# Side-chain swaps in a minibinder against Transmembrane protein 254

The target is Transmembrane protein 254.

Target sequence: MNDFFKSPHLMWWILVPVALLINFMTWYDAHWFGQFGVSGKFLELLGVRFPSFFIATNLFALIAHLGESMYSLKLCNLLRISRNNTLKWMLQTFILGYPSLRILLSRNVMSRHR

Starting binder sequence: SPEEEFLSDAELLSMLSRGFSAIVDAVAEADGESGGSGDFKVLVSAVTRAAISFNAEAFREEDEKVEEEAD

Predicted starting complex, target first:
């Protein structure tokens, strides 16, 4: 039985979505941050002054997470994970990125040493 | 323990640093190609190439580590 599905620590489920939301909002509506004190006004300034950078960071993150999710499909096939769990791995890796993919990479290395 | 499966903070920081550099380089490339006009299509093309190249290099490095440990 090689089929499995495992989630990374809860901290990653909080940190990654929050960071992506902040990065998205800095691109989508930087003025929204202006209401949150000095730190919010600084982030608003960055989003207004450097919109190309935040466009780039959002697009880069999207493509990187897609690539990592597709790589997780390759690993799931190599580890003979069920189709249902493979879909769970691809979705989790798309949301979380490397913290999710790392679990599959660790299992592949352990499998080769046994 | 689940925390031990994410074994290398240094490796994560290295990936983030390389990702940040790739983004900065893509923006600079787009500005150079567009003459600073802010052409959206040029920016998207430069970032897409950078992100694909970053993924390809990262996965090649992981495949090489696995092969070295197996030998």
């Amino acid at each position: 039985m090689n089929d499995f599905f495992k989630s990374p620590h809860l901290m990653w489920w909080i940190l990654v979505p929050v960071a992506l939301l902040i990065n998205f909002m800095t691109w989508y509506d930087a003025h929204w941050f202006g209401q949150f004190g000095v730190s919010g006004k600084f982030l608003e300034l960055l989003g207004v002054r450097f919109p190309s950078f935040f466009i780039a960071t959002n697009l880069f993150a999207l493509i990187a997470h897609l690539g990592e999710s597709m790589y997780s499909l390759k690993l799931c096939n190599l580890l003979r994970i069920s189709r249902n769990n493979t879909l769970k791995w691809m979705l989790q890796t798309f949301i979380l990125g490397y913290p999710s993919l790392r679990i599959l990479l660790s299992r592949n290395v352990m499998s080769r040493h046994r | 323990s689940p925390e031990e499966e994410f074994l290398s903070d240094a490796e994560l920081l290295s990936m983030l640093s390389r990702g940040f550099s790739a983004i900065v380089d893509a923006v600079a490339e787009a500005d150079g190609e567009s003459g600073g006009s802010g052409d959206f299509k040029v920016l998207v093309s430069a970032v897409t190439r950078a992100a694909i190249s970053f993924n390809a290099e990262a996965f090649r490095e992981e495949d090489e580590k696995v092969e070295e440990e197996a030998d």

Every structure and binding change here is computed rather than measured, reflecting how a prediction model judges each variant's interface.

Design 1. Swapping in F59V and E69N renders the binder far less potent in its predicted binding to the target. F59, on the binder's second helix, originally lies against the target's G67, E68 and Y71, while E69 has no steady partner. After the swaps, the binder can't be placed reliably. Glycine leaves room on a helix surface that a ring can cover and valine may not reach, so F59V is the likelier cause, though the pair isn't separated. The starting binder remains the incumbent, the best so far and the base for the next swap.

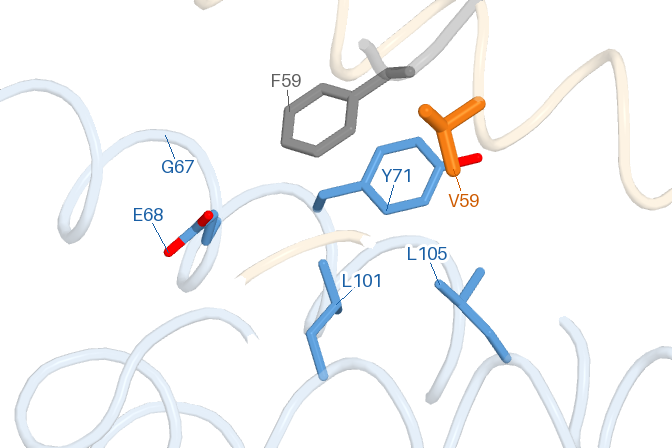
F59V near the target's G67, E68 and Y71, with the old side chain in gray, the new one in orange and target residues in blue. Each close-up shows one of several predicted models, with close polar atoms joined by dashes; only those that persist from model to model count as bonds in the text.

Design 2. For the M15F and I23L variant, the interface is predicted to bind far worse. Both positions are on the binder's first helix, where M15 meets the target's Y98 and I23 nestles among its F53, A56, T57 and F60. No dependable pose emerges for the variant. Either the rigid new ring or leucine's different branching could spoil the fit.

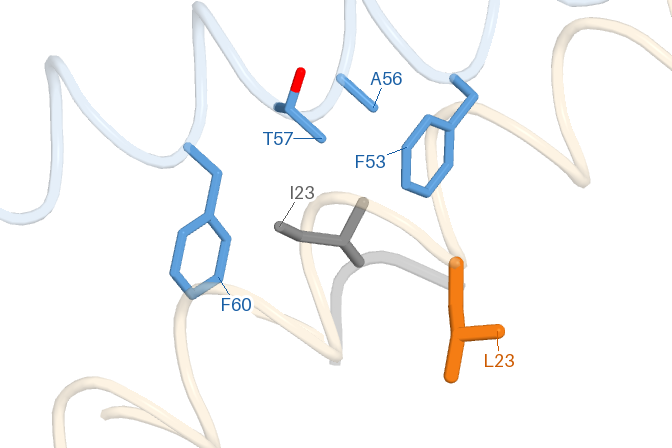
I23L with the target's F53, A56, T57 and F60.

Design 3. With A50L and F59Q, the modelled association with the target seems to deteriorate sharply. The incumbent's A50, on the second helix, only grazes the target's F60, and the variant's contacts are too uncertain to read. Leucine may crowd that spot, but this design also shares a suspect with the first: it removes the binder's ring from the target's G67, E68 and Y71.

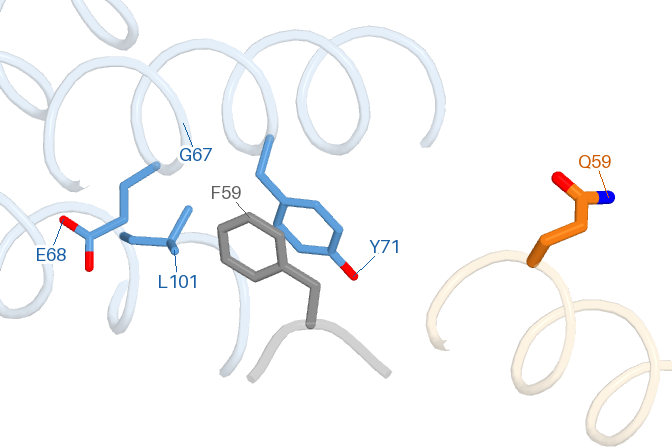
F59Q beside the target's G67, E68, Y71 and L101.

Design 4. The pairing of L43Y and V66T is strongly unfavorable for predicted binding. These positions lie toward opposite ends of the second helix, with L43 against the target's S52 and I55, and V66 against its R112. The variant finds no convincing placement. Tyrosine's bulk or threonine's polarity could each disturb a contact made by a compact nonpolar side chain.

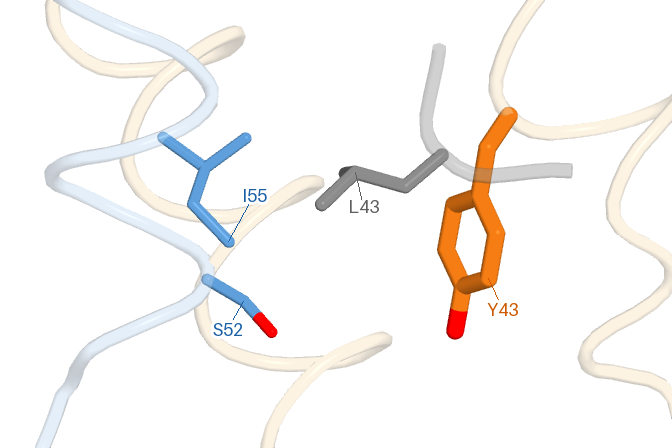
L43Y next to the target's S52 and I55.

Design 5. E5F renders the binder less potent at binding the target, according to the prediction. In the binder's opening loop, E5 forms a salt bridge with the target's K6 and touches its I103, whereas phenylalanine rests on the target's H9. Elsewhere, the binder's N55 gains a hydrogen bond to the backbone of target A64, but binder A22 leaves target F60 and binder D63 loses its hydrogen bond to target Y71. The new contacts apparently don't make up for the lost ones, and the incumbent stays.

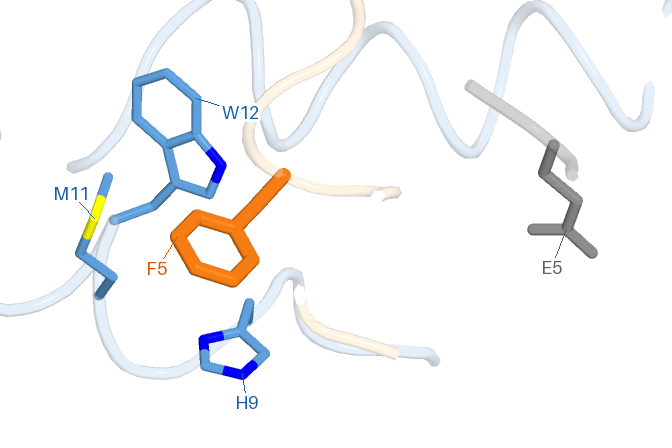
E5F with the target's H9, M11 and W12.

Design 6. For the A51Q variant, the modelled interface binds far worse. A51, midway along the second helix, tucks its methyl group against the target's F60 and I63. With glutamine there, the complex has no trustworthy arrangement. The helices probably approach too closely here to admit a longer side chain.

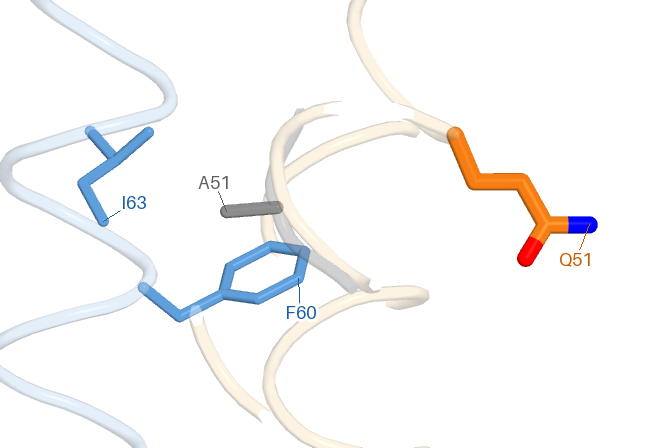
A51Q beside the target's F60 and I63.

Design 7. With I23W and L43Q, the computed association seems to deteriorate badly. The incumbent sets I23 among the target's F53, A56, T57 and F60, and L43 on its S52 and I55, but the variant's position is unresolved. Tryptophan may overfill the first site and glutamine may be too polar for the second. Either could account for the drop.

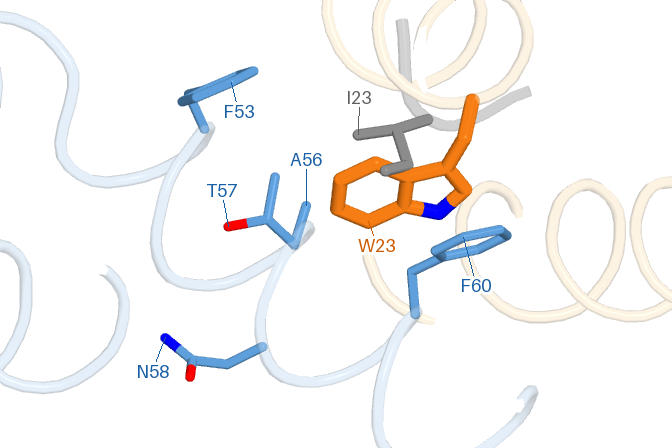
I23W with the target's F53, A56, T57, N58 and F60.

Design 8. V47I is predicted to be highly unfavorable for binding. V47, on the second helix, fits between the target's A56, L59 and F60. Isoleucine keeps valine's greasy, branched character and adds just one carbon, yet the binder no longer docks with any certainty. That suggests a site with very little spare room.

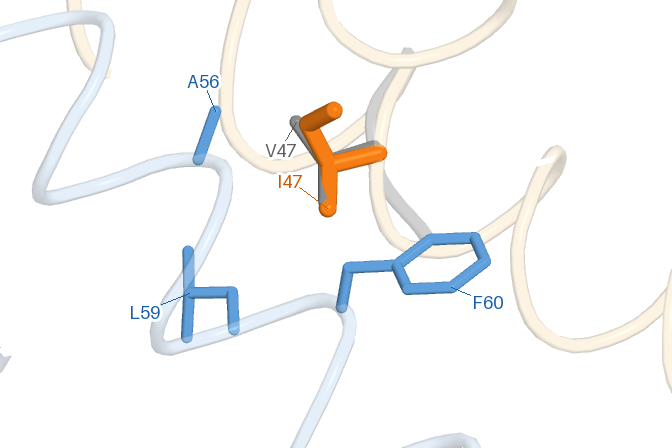
V47I among the target's A56, L59 and F60.

Design 9. G19P is expected to render the binder less potent at binding the target. G19 lies within the first helix and only brushes the target's F60, and the proline variant has no well-defined pose. Proline lacks the backbone hydrogen a helix needs for its bonding, so it may distort the stretch that presents the binder's F20, A22 and I23.

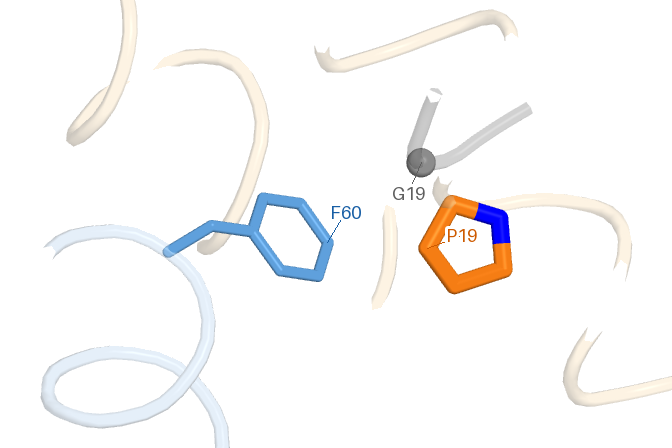
G19P near the target's F60.

Design 10. For the I23D variant, the interface is computed to bind far worse. Isoleucine's contacts with the target's F53, A56, T57 and F60 give way to an uncertain placement. Burying a charge in this largely nonpolar patch is probably costly. Leucine and tryptophan also fared badly here, albeit alongside other swaps, so the site may want isoleucine's shape as well as its hydrophobicity.

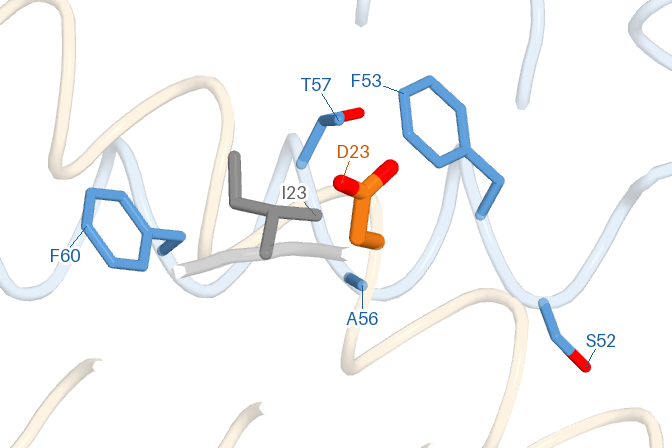
I23D with the target's S52, F53, A56, T57 and F60.

Design 11. With L7A and F54R, the predicted association seems to weaken greatly. L7, in the opening loop, makes only glancing contact with the target's R102, while F54, on the second helix, leans on the target's F60. The variant yields no reliable complex. Trading an aromatic contact for a charged side chain looks like the larger insult, but L7A may contribute.

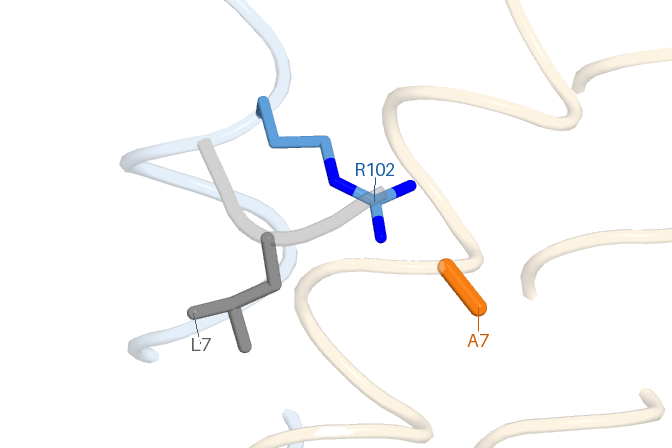
L7A near the target's R102.

Design 12. A51I is strongly unfavorable for modelled binding. Alanine sits neatly against the target's F60 and I63, whereas isoleucine leaves the binder without a credible pose. A nonpolar replacement has now fared as badly as polar glutamine, broadly speaking, which points to size as the constraint.

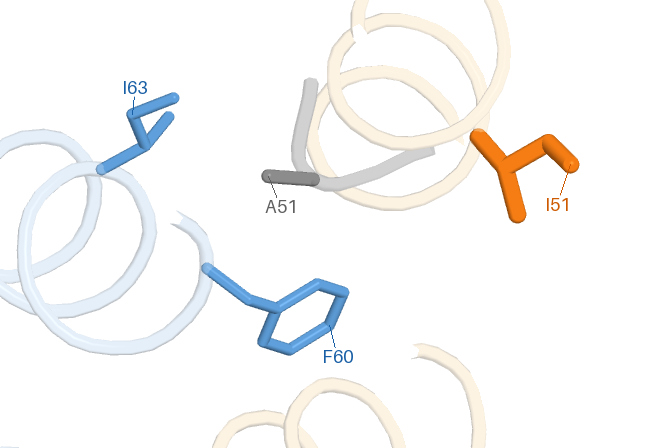
A51I beside the target's F60 and I63.

Design 13. F54D renders the binder far less potent in predicted binding. The ring that met the target's F60 is gone, and the variant's docking is unclear. This swap comes alone, so the drop belongs to position 54. Together with the arginine variant, it suggests that an aromatic neighbor suits the target's F60 better than a charge of either sign.

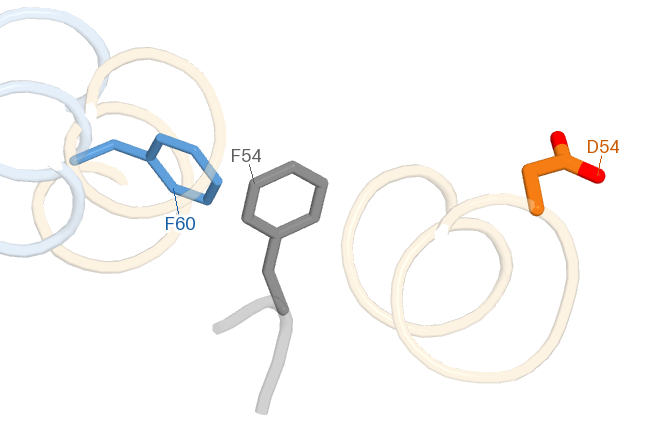
F54D next to the target's F60.

Design 14. For the E69L variant, the interface is predicted to bind far better. Near the end of the second helix, E69 has no lasting contact with the target, while leucine settles against the target's V109. A nonpolar side chain suits that valine and plausibly extends the interface along the helix. This design becomes the incumbent.

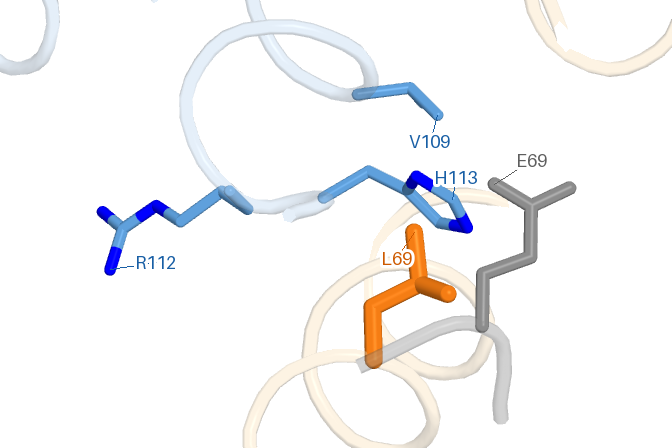
E69L with the target's V109, R112 and H113.

Design 15. With G32E and D71Q added, the modelled association seems to improve. Position 32 is on the first helix and position 71 is the binder's last residue, and neither touches the target steadily before or after. The binder's L69 even loses its contact with the target's V109, so the contacts don't explain the gain. Both swaps join E69L in the new incumbent.

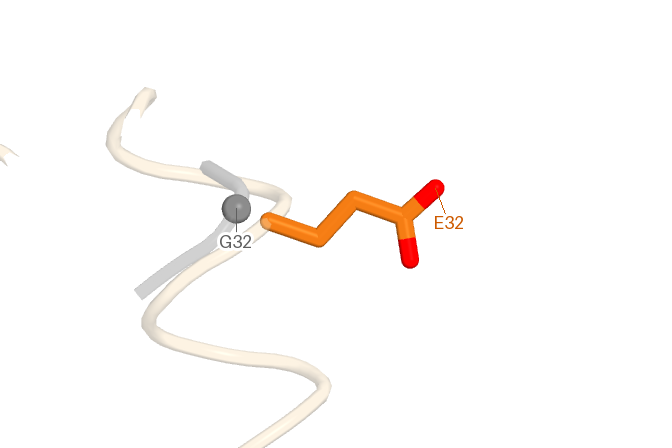
G32E, with no target residue close enough to be drawn.

Design 16. E62L is favorable for predicted binding. On the second helix, E62 rests against the target's L105. Leucine keeps that contact and adds the target's Y71, and it is probably a better match for both surfaces than a charged group. The pose also shifts. The binder's E3 gains a salt bridge with target R107 and a backbone hydrogen bond to target S106, and its E4 gains a backbone hydrogen bond to target R102. Meanwhile, binder L12 and M15 part from target W12 and Y98, respectively, and binder N55 loses a hydrogen bond to the backbone of target A64. The gain may therefore owe something to the wider rearrangement. E62L is kept.

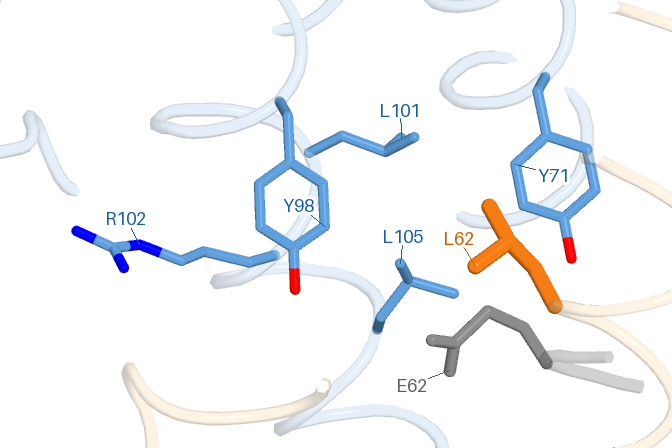
E62L among the target's Y71, Y98, L101, R102 and L105.

The best overall is design 16, which carries G32E, E62L, E69L and D71Q. It is predicted to bind far better than the starting binder, with a confidently modelled interface in which its L69 again touches the target's V109.

Final binder sequence: SPEEEFLSDAELLSMLSRGFSAIVDAVAEADEESGGSGDFKVLVSAVTRAAISFNAEAFRELDEKVEELAQ

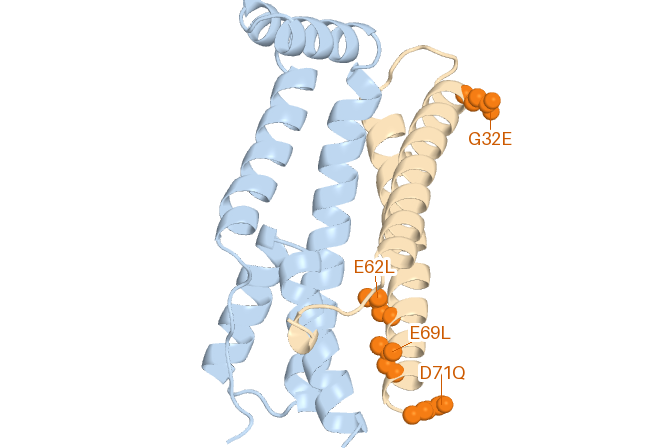
The whole final complex, with the target in pale blue, the binder in pale orange and the side chains that differ from the start as orange spheres.

For this target, the predictions favor a closely fitted nonpolar face against the helix running from its S52 to I63, especially around F60. On the binder, that means isoleucine at 23, valine at 47, a small alanine at 51 and an aromatic ring at 54. The binder's L43 and F59 also look worth keeping, though they were only changed in paired swaps.

Farther along the second helix, the predictions prefer leucine to glutamate at 62 and 69, facing the target's Y71, L105 and V109. They also favor G32E and D71Q as a pair, for no evident structural reason. Acidic residues seem most useful where they have a partner: in the final model, the binder's E3, E4 and D63 pair with the target's R107, K6 and K74, respectively. The changes to avoid, by these predictions, are extra bulk at binder positions 47 and 51, charge at 23 or 54, proline at 19, and phenylalanine in place of the glutamate at 5.